# Tuning a nanobody against the proteinase inhibitor SMPI

The target is proteinase inhibitor I36 SMPI, from Streptomycetaceae: MRTTTPATMLTAATLAAATVLLPTAAPAAGAAAVPRGTCGPGELCLWGKPDYRGARQTHELFRVEIQNCVPLPPGTDAQSLVNRLGRPVTTYQSDECEETGEFETYPGDGTWIPQSPHRVRAFKVWER

The starting binder is a 125-residue nanobody: DVQLVESGGGLVQPGGSLRLSCAASGRTISDFNMGWFRQAPGKEREFVVAIVPDGTIYDAVSLEGRFTISRDNAKNTVYLQINSLRPEDTAVYYCASTPFTKPFTVRDPSYYEYWGQGTLVTVSS

Backbone model:
């Protein structure tokens, strides 16, 4: 008689606990490593977090009109970037590329900025 | 805090090949942007090739792919393979580096913090 169903409940509980281990879905963020294959030739790559981490967006040279303000998608910004466009790029804190806020110009092809001095909301690509 | 020593330079014939080595000490090269530059007599130092920790490689288009960089993290060494050597490749070749955590422009020598002493490559018949 010891219907001690408890055993049944115990087993269920233990299994649930084991599944929690999946966790380690816990991000490897703590072991943040150098991103691999992150920015291709002819691209401007922008990341939402410093050190090339977080949500990444790419902008291709042939899709960007020279000297035009290109705002990032609404609700996004960037804190690190790689310029592989082969053109100089100015990044702006202003989403309208206004120079009343912070901005910085980076040389083309092969410029790596692990910590932008401002949150990037827009950019311009120059011919130069 | 990083020291770089190039080796493997010497006299080679046109059309030949040569591999230069850059042995690093003090810190592991896996955390550094590594580049090769060269300086011919009477000319400014010019970019040859570089490798970024993520494996991205940059080269000088004018060198027509004759220069290849590779990295051996276990030996803490970077290599420059030079193929189809020409007399105009005669130069002192320098290994250079800067931490991946710092901003840098790959082709601009002013962004590289650490430099080797250079190794001379002479291409003549």
């Amino acid at each position: 008689m010891r219907t001690t169903t408890p055993a049944t409940m115990l087993t269920a509980a233990t299994l649930a606990a084991a599944t929690v281990l999946l966790p380690t879905a816990a991000p490897a963020a703590g072991a943040a490593a150098v991103p691999r294959g992150t920015c291709g030739p002819g691209e401007l790559c922008l990341w939402g977090k410093p050190d090339y981490r977080g949500a990444r967006q790419t902008h291709e040279l042939f899709r960007v009109e020279i000297q035009n303000c290109v705002p990032l998608p609404p609700g996004t910004d960037a804190q690190s970037l790689v310029n592989r466009l082969g053109r100089p790029v100015t990044t702006y804190q202003s989403d309208e590329c206004e120079e009343t806020g912070e901005f910085e110009t980076y040389p083309g092809d092969g410029t790596w900025i692990p910590q932008s001095p401002h949150r990037v909301r827009a950019f311009k690509v120059w011919e130069r | 805090d990083v020291q770089l020593v190039e080796s493997g330079g010497g006299l080679v014939q046109p059309g030949g090949s040569l591999r230069l080595s850059c042995a690093a000490s003090g810190r592991t090269i896996s955390d550094f942007n590594m580049g090769w530059f060269r300086q011919a007599p009477g000319k400014e130092r010019e970019f040859v090739v570089a490798i970024v920790p993520d494996g991205t490689i940059y080269d000088a288009v004018s060198l027509e792919g004759r220069f290849t960089i590779s990295r051996d993290n276990a030996k803490n060494t970077v290599y420059l393979q030079i193929n189809s050597l020409r007399p105009e490749d005669t130069a002192v070749y320098y290994c250079a580096s800067t931490p991946f955590t710092k901003p840098f422009t790959v082709r601009d020598p002013s962004y590289y913090e650490y430099w080797g002493q250079g190794t001379l490559v002479t291409v003549s018949s």

The site centers on a target strand running from Gly110 through Thr111 and Trp112 to Ile113, with loop residues such as Val34, Tyr52, Arg84 and Pro114 around it. The nanobody's CDR3 loop forms backbone hydrogen bonds with this strand, while its CDR2 loop gathers around Trp112. Residues are numbered sequentially along each chain, without an antibody numbering scheme.

All structures and changes in binding here are computed, and none has been checked by measurement. Each variant is built on the running best, initially the starting nanobody, and every mutation is in the binder.

1. The first variant combines F100L and R107G in CDR3. Phe100 rests against the target's Val34, Tyr52 and Trp112, while Arg107 only grazes its Asp109. The variant scores far below the start. The model cannot place it with confidence, so there are no new contacts to read. Leucine may fill the aromatic ring's space poorly, but either mutation could be responsible.

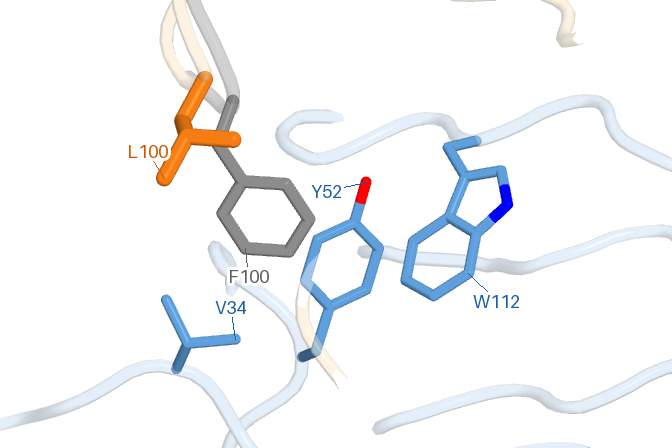
F100L laid onto the earlier pose, with the old side chain gray, the new one orange, and target residues Val34, Tyr52 and Trp112 blue. Here and below, any dashes link polar atoms that lie close in one sampled model; the text goes by what most predictions agree on, which may be fewer bonds.

2. Next, R107G is paired with P53L in CDR2, where the proline touches target Val34. Predicted binding is stronger, and both mutations enter the running best. Leu53 lies against the target's Tyr52 and Trp112, Gly107 has no stable contact, and binder Phe100 loses its original partners. Leucine plausibly takes over this aromatic patch, though its effect is not isolated. The result also casts suspicion on F100L in the first variant.

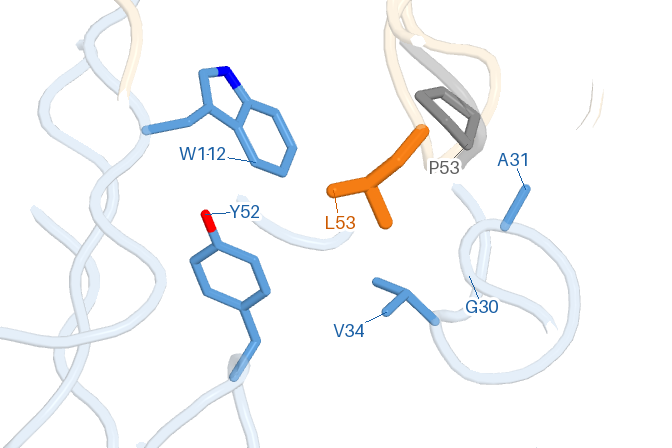
P53L with target residues Val34, Tyr52 and Trp112.

3. F100L and T101S change neighboring CDR3 residues that now only brush target Pro114. This variant underperforms the running best in silico. Both replacements keep that faint touch, so the contacts do not explain the drop.

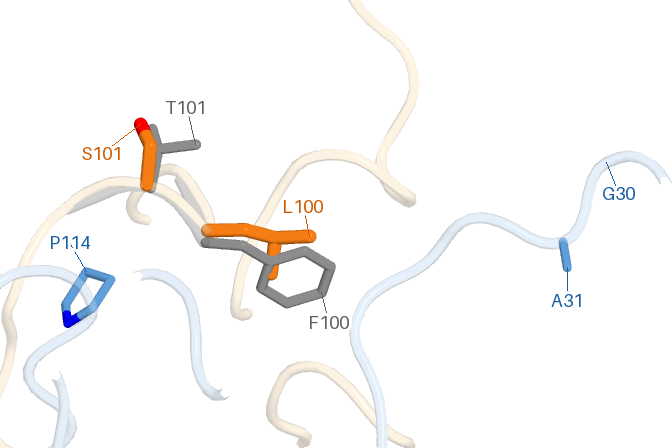
F100L and T101S with target residues Gly30, Ala31 and Pro114.

4. F100N alone puts a small polar amide in place of the ring that skims target Pro114. The result is expected to be a weaker binder. Asn100 skims the same residue, and binder Pro103 even gains a contact with target Ile113. Phenylalanine may matter more for supporting the shape of CDR3 than for touching the target.

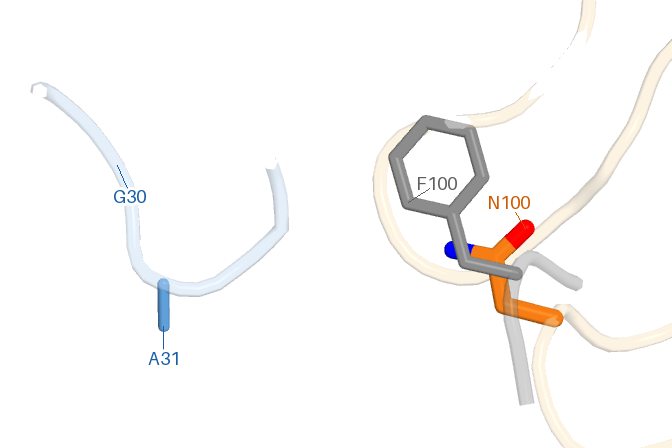
F100N with target residues Gly30 and Ala31.

5. T105Y and V106L enlarge two CDR3 side chains. Thr105 sits against target Pro107 and hydrogen-bonds to Thr111, while Val106 lies on target Gly110 and pairs with its backbone. Predicted binding is much weaker, and no reliable pose emerges. Extra bulk could disturb the close pairing with the strand, and tyrosine is unlikely to reproduce threonine's short hydrogen-bonding reach.

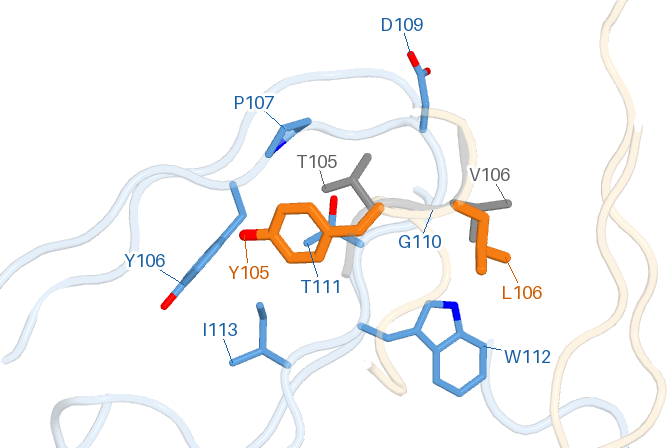
T105Y and V106L laid onto the earlier pose, with target residues Pro107, Gly110 and Thr111.

6. P103S replaces the CDR3 proline that leans on target Pro114. By the model, this variant is far less likely to bind, and its placement is uncertain. Proline offers both a nonpolar surface and a constrained backbone, and serine probably gives up both.

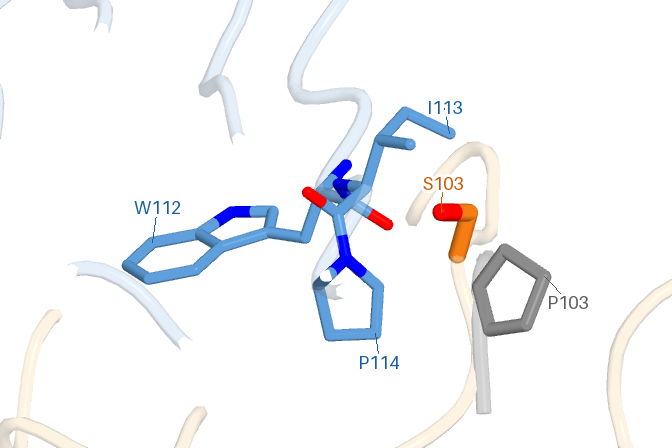
P103S laid onto the earlier pose, with target residues Trp112, Ile113 and Pro114.

7. Y58F removes the hydroxyl from a CDR2 tyrosine that hydrogen-bonds to the target's Arg84 and Trp112 and rests against Arg84 and Gly110. It scores about level with the running best and is not kept. Phe58 contacts Arg84 and Trp112 without those bonds, while binder Pro103 and Val106 lose their packing against target Pro114 and Gly110. The hydroxyl seems dispensable, perhaps because the ring's new fit compensates.

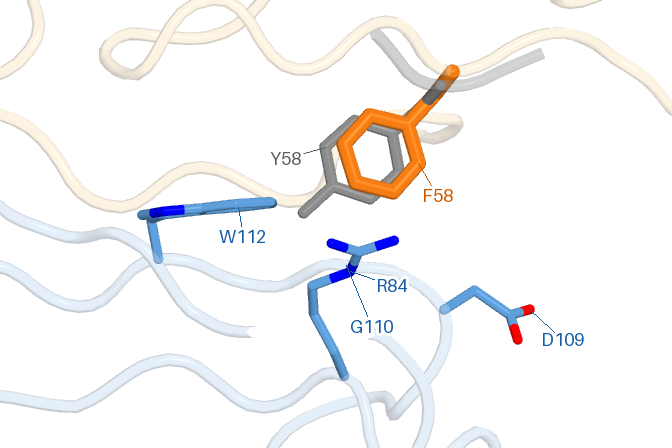
Y58F with target residues Arg84, Gly110 and Trp112.

8. F100Q puts a longer amide where phenylalanine lightly touches target Pro114. The variant scores far below the running best and has no dependable pose. This fits a structural role for the ring, though the contacts do not say why glutamine fares worse than asparagine.

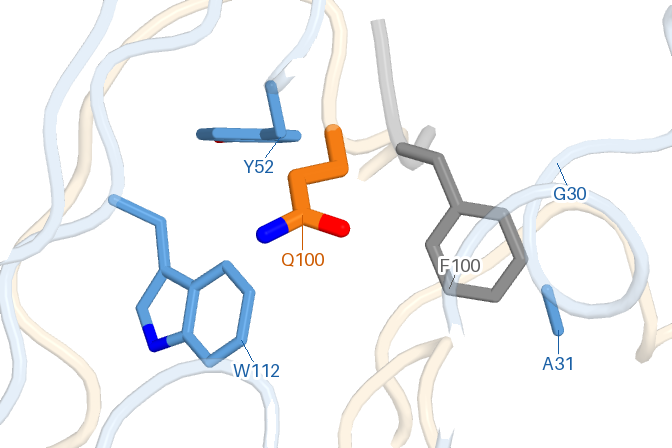
F100Q laid onto the earlier pose, with target residues Gly30, Ala31, Tyr52 and Trp112.

9. G55S alters a CDR2 glycine that grazes target Arg36, and T105D alters the threonine that meets target Pro107 and Thr111. The pair underperforms badly in silico, leaving no trustworthy complex. Aspartate may disrupt the Thr111 hydrogen bond and bring a like charge near target Asp109, but the serine could also contribute.

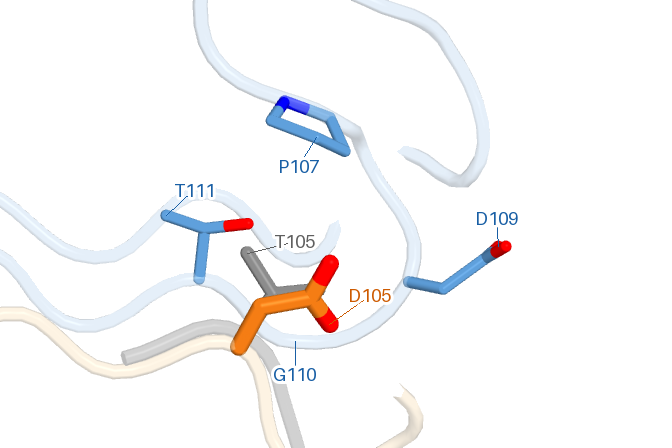
T105D laid onto the earlier pose, with target residues Pro107, Asp109 and Thr111.

10. F104N changes the CDR3 phenylalanine that presses against target Trp112 and bonds to it backbone to backbone. Predicted binding is far weaker, and the model settles on no convincing pose. Asparagine has the same backbone groups, so the likely loss is the large nonpolar side chain that helps hold them in position.

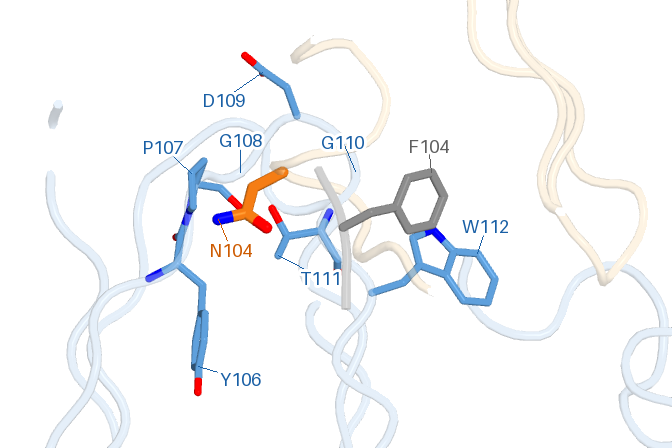
F104N laid onto the earlier pose, with target residues Tyr106 through Trp112.

11. P103F and V106S change the residues that meet target Pro114 and Gly110, respectively. This is expected to be a much weaker binder, and it cannot be placed reliably. Losing proline's stiffness, valine's nonpolar packing or both could loosen the stretch that pairs with the target strand.

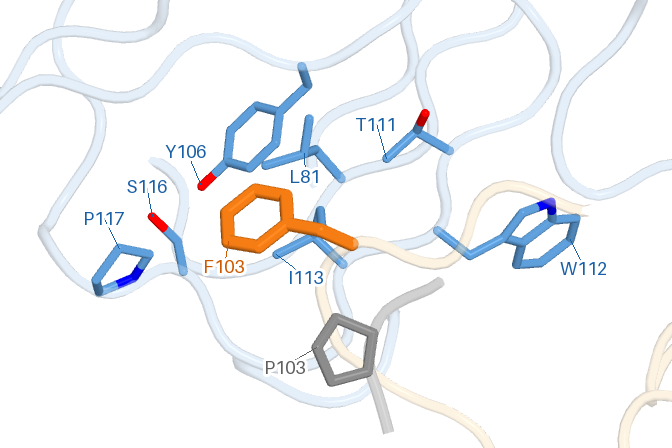
P103F laid onto the earlier pose, with target residues Tyr106, Thr111, Trp112 and Ile113.

12. T98I changes a residue near the start of CDR3 that has no lasting contact with the target. The variant outperforms the running best in silico and replaces it. Ile98 makes no lasting contact either, but the pose shifts. Isoleucine keeps threonine's branched shape while being nonpolar, so it may help indirectly by changing how the loop sits.

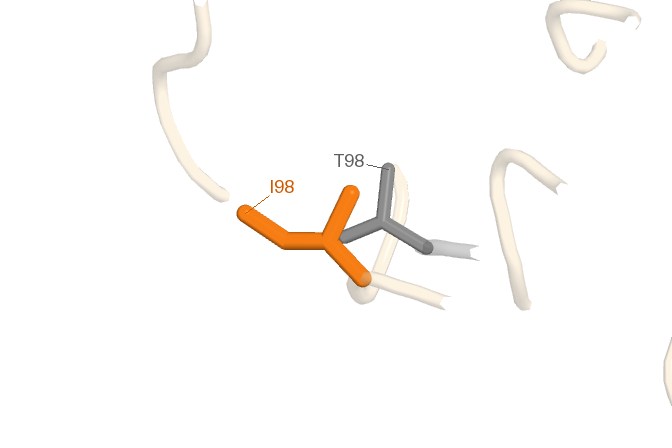
T98I, with no target residue near enough to draw.

13. F104N returns, now alongside Ile98. In the shifted pose, Phe104 still has its packing and backbone bond with target Trp112. The variant scores far below the running best, again without a credible pose. The need for this ring appears to survive the shift.

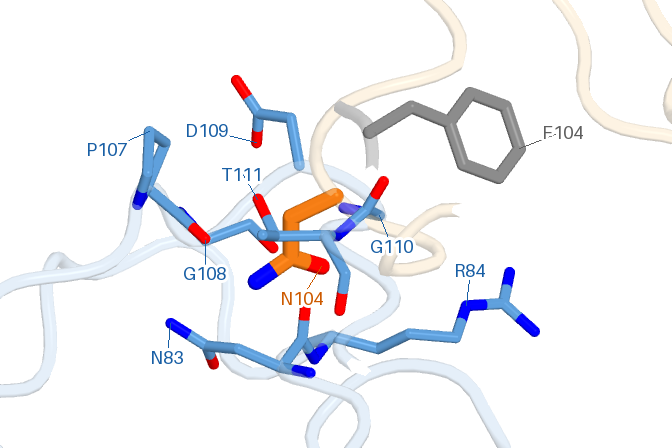
F104N laid onto the earlier pose, with target residues Asn83, Arg84 and Pro107 through Thr111.

14. G55E adds an acidic side chain at a CDR2 position that currently makes no consistent target contact. Predicted binding is stronger, and this becomes the running best. Glu55 finds no consistent partner, so the contacts leave the gain unexplained. Longer-range attraction to target Arg36, which this position once grazed, is one possibility.

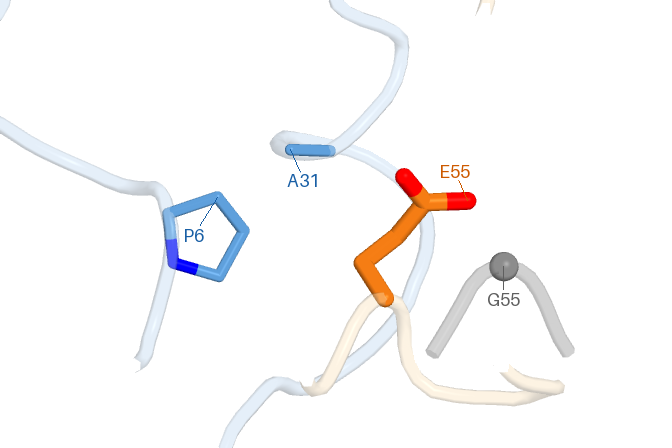
G55E with target residues Pro6 and Ala31.

15. D59Y and P103Y introduce tyrosines at a CDR2 aspartate with no stable target contact and at the proline resting on target Pro114. By the model, the variant is less likely to bind. Tyr59 stays unengaged, while Tyr103 trades Pro114 for the target's Tyr106, Thr111 and Ile113. That new packing may not repay the loss of proline's shape, although D59Y could carry its own cost.

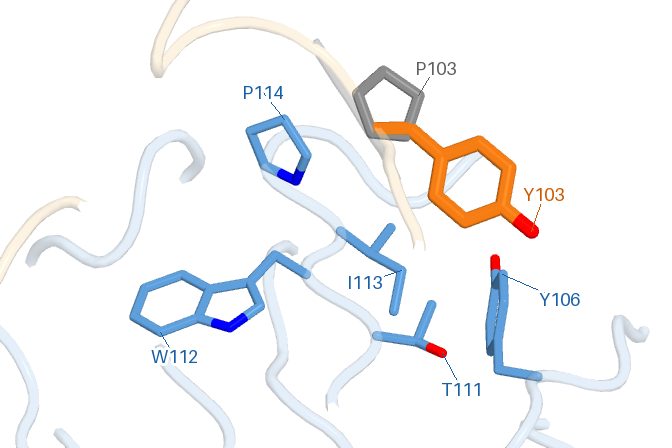
P103Y with target residues Tyr106, Thr111, Ile113 and Pro114.

16. F104Q substitutes glutamine for the phenylalanine paired with target Trp112. It underperforms by a wide margin in silico, and its pose is unresolved. An amide longer than asparagine's apparently still cannot stand in for the ring.

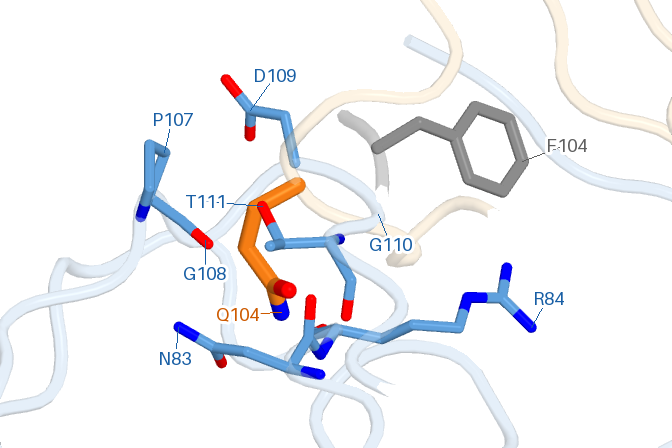
F104Q laid onto the earlier pose, with target residues Asn83, Arg84 and Pro107 through Thr111.

The best design overall is variant 14, which carries P53L, G55E, T98I and R107G. It has a confidently modelled interface and is expected to be a much stronger binder than the start.

Its sequence is: DVQLVESGGGLVQPGGSLRLSCAASGRTISDFNMGWFRQAPGKEREFVVAIVLDETIYDAVSLEGRFTISRDNAKNTVYLQINSLRPEDTAVYYCASIPFTKPFTVGDPSYYEYWGQGTLVTVSS

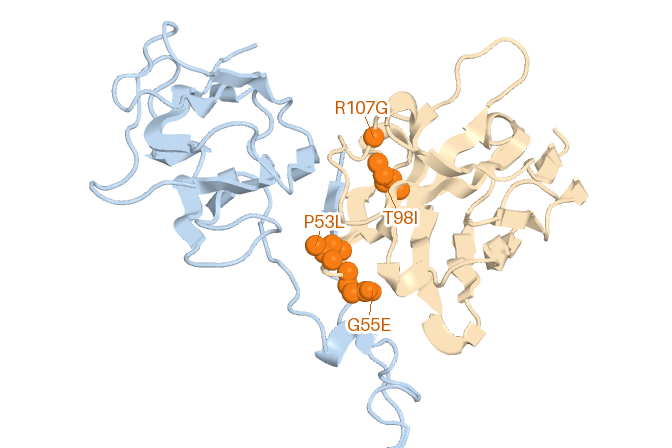
The final complex, with the target pale blue, the binder pale orange, and side chains that differ from the start as orange spheres.

Against this target, the predictions favor a binder that pairs with the strand from Gly110 to Trp112. Binder Phe104 and Val106 supply the backbone hydrogen bonds, Thr105 bonds to target Thr111, and Pro103 meets target Pro114. The preferred pattern is a rigid proline at 103, an aromatic ring at 104, a small hydroxyl side chain at 105 and a compact nonpolar one at 106, though the last two were changed only in double mutants.

In CDR2, the favored design surrounds target Trp112 with nonpolar Val52 and Leu53, together with Asp54, which also hydrogen-bonds to target Thr38 in the final model. Tyrosine and phenylalanine score alike at binder position 58. Ile98 and Glu55 improve predicted binding without steady contacts, so positions just off the interface deserve attention.

The predictions argue against polar amides at binder positions 100 and 104, against replacing Pro103, and more tentatively against bulk or negative charge at 105. Phe100 is best kept even though it hardly meets the target.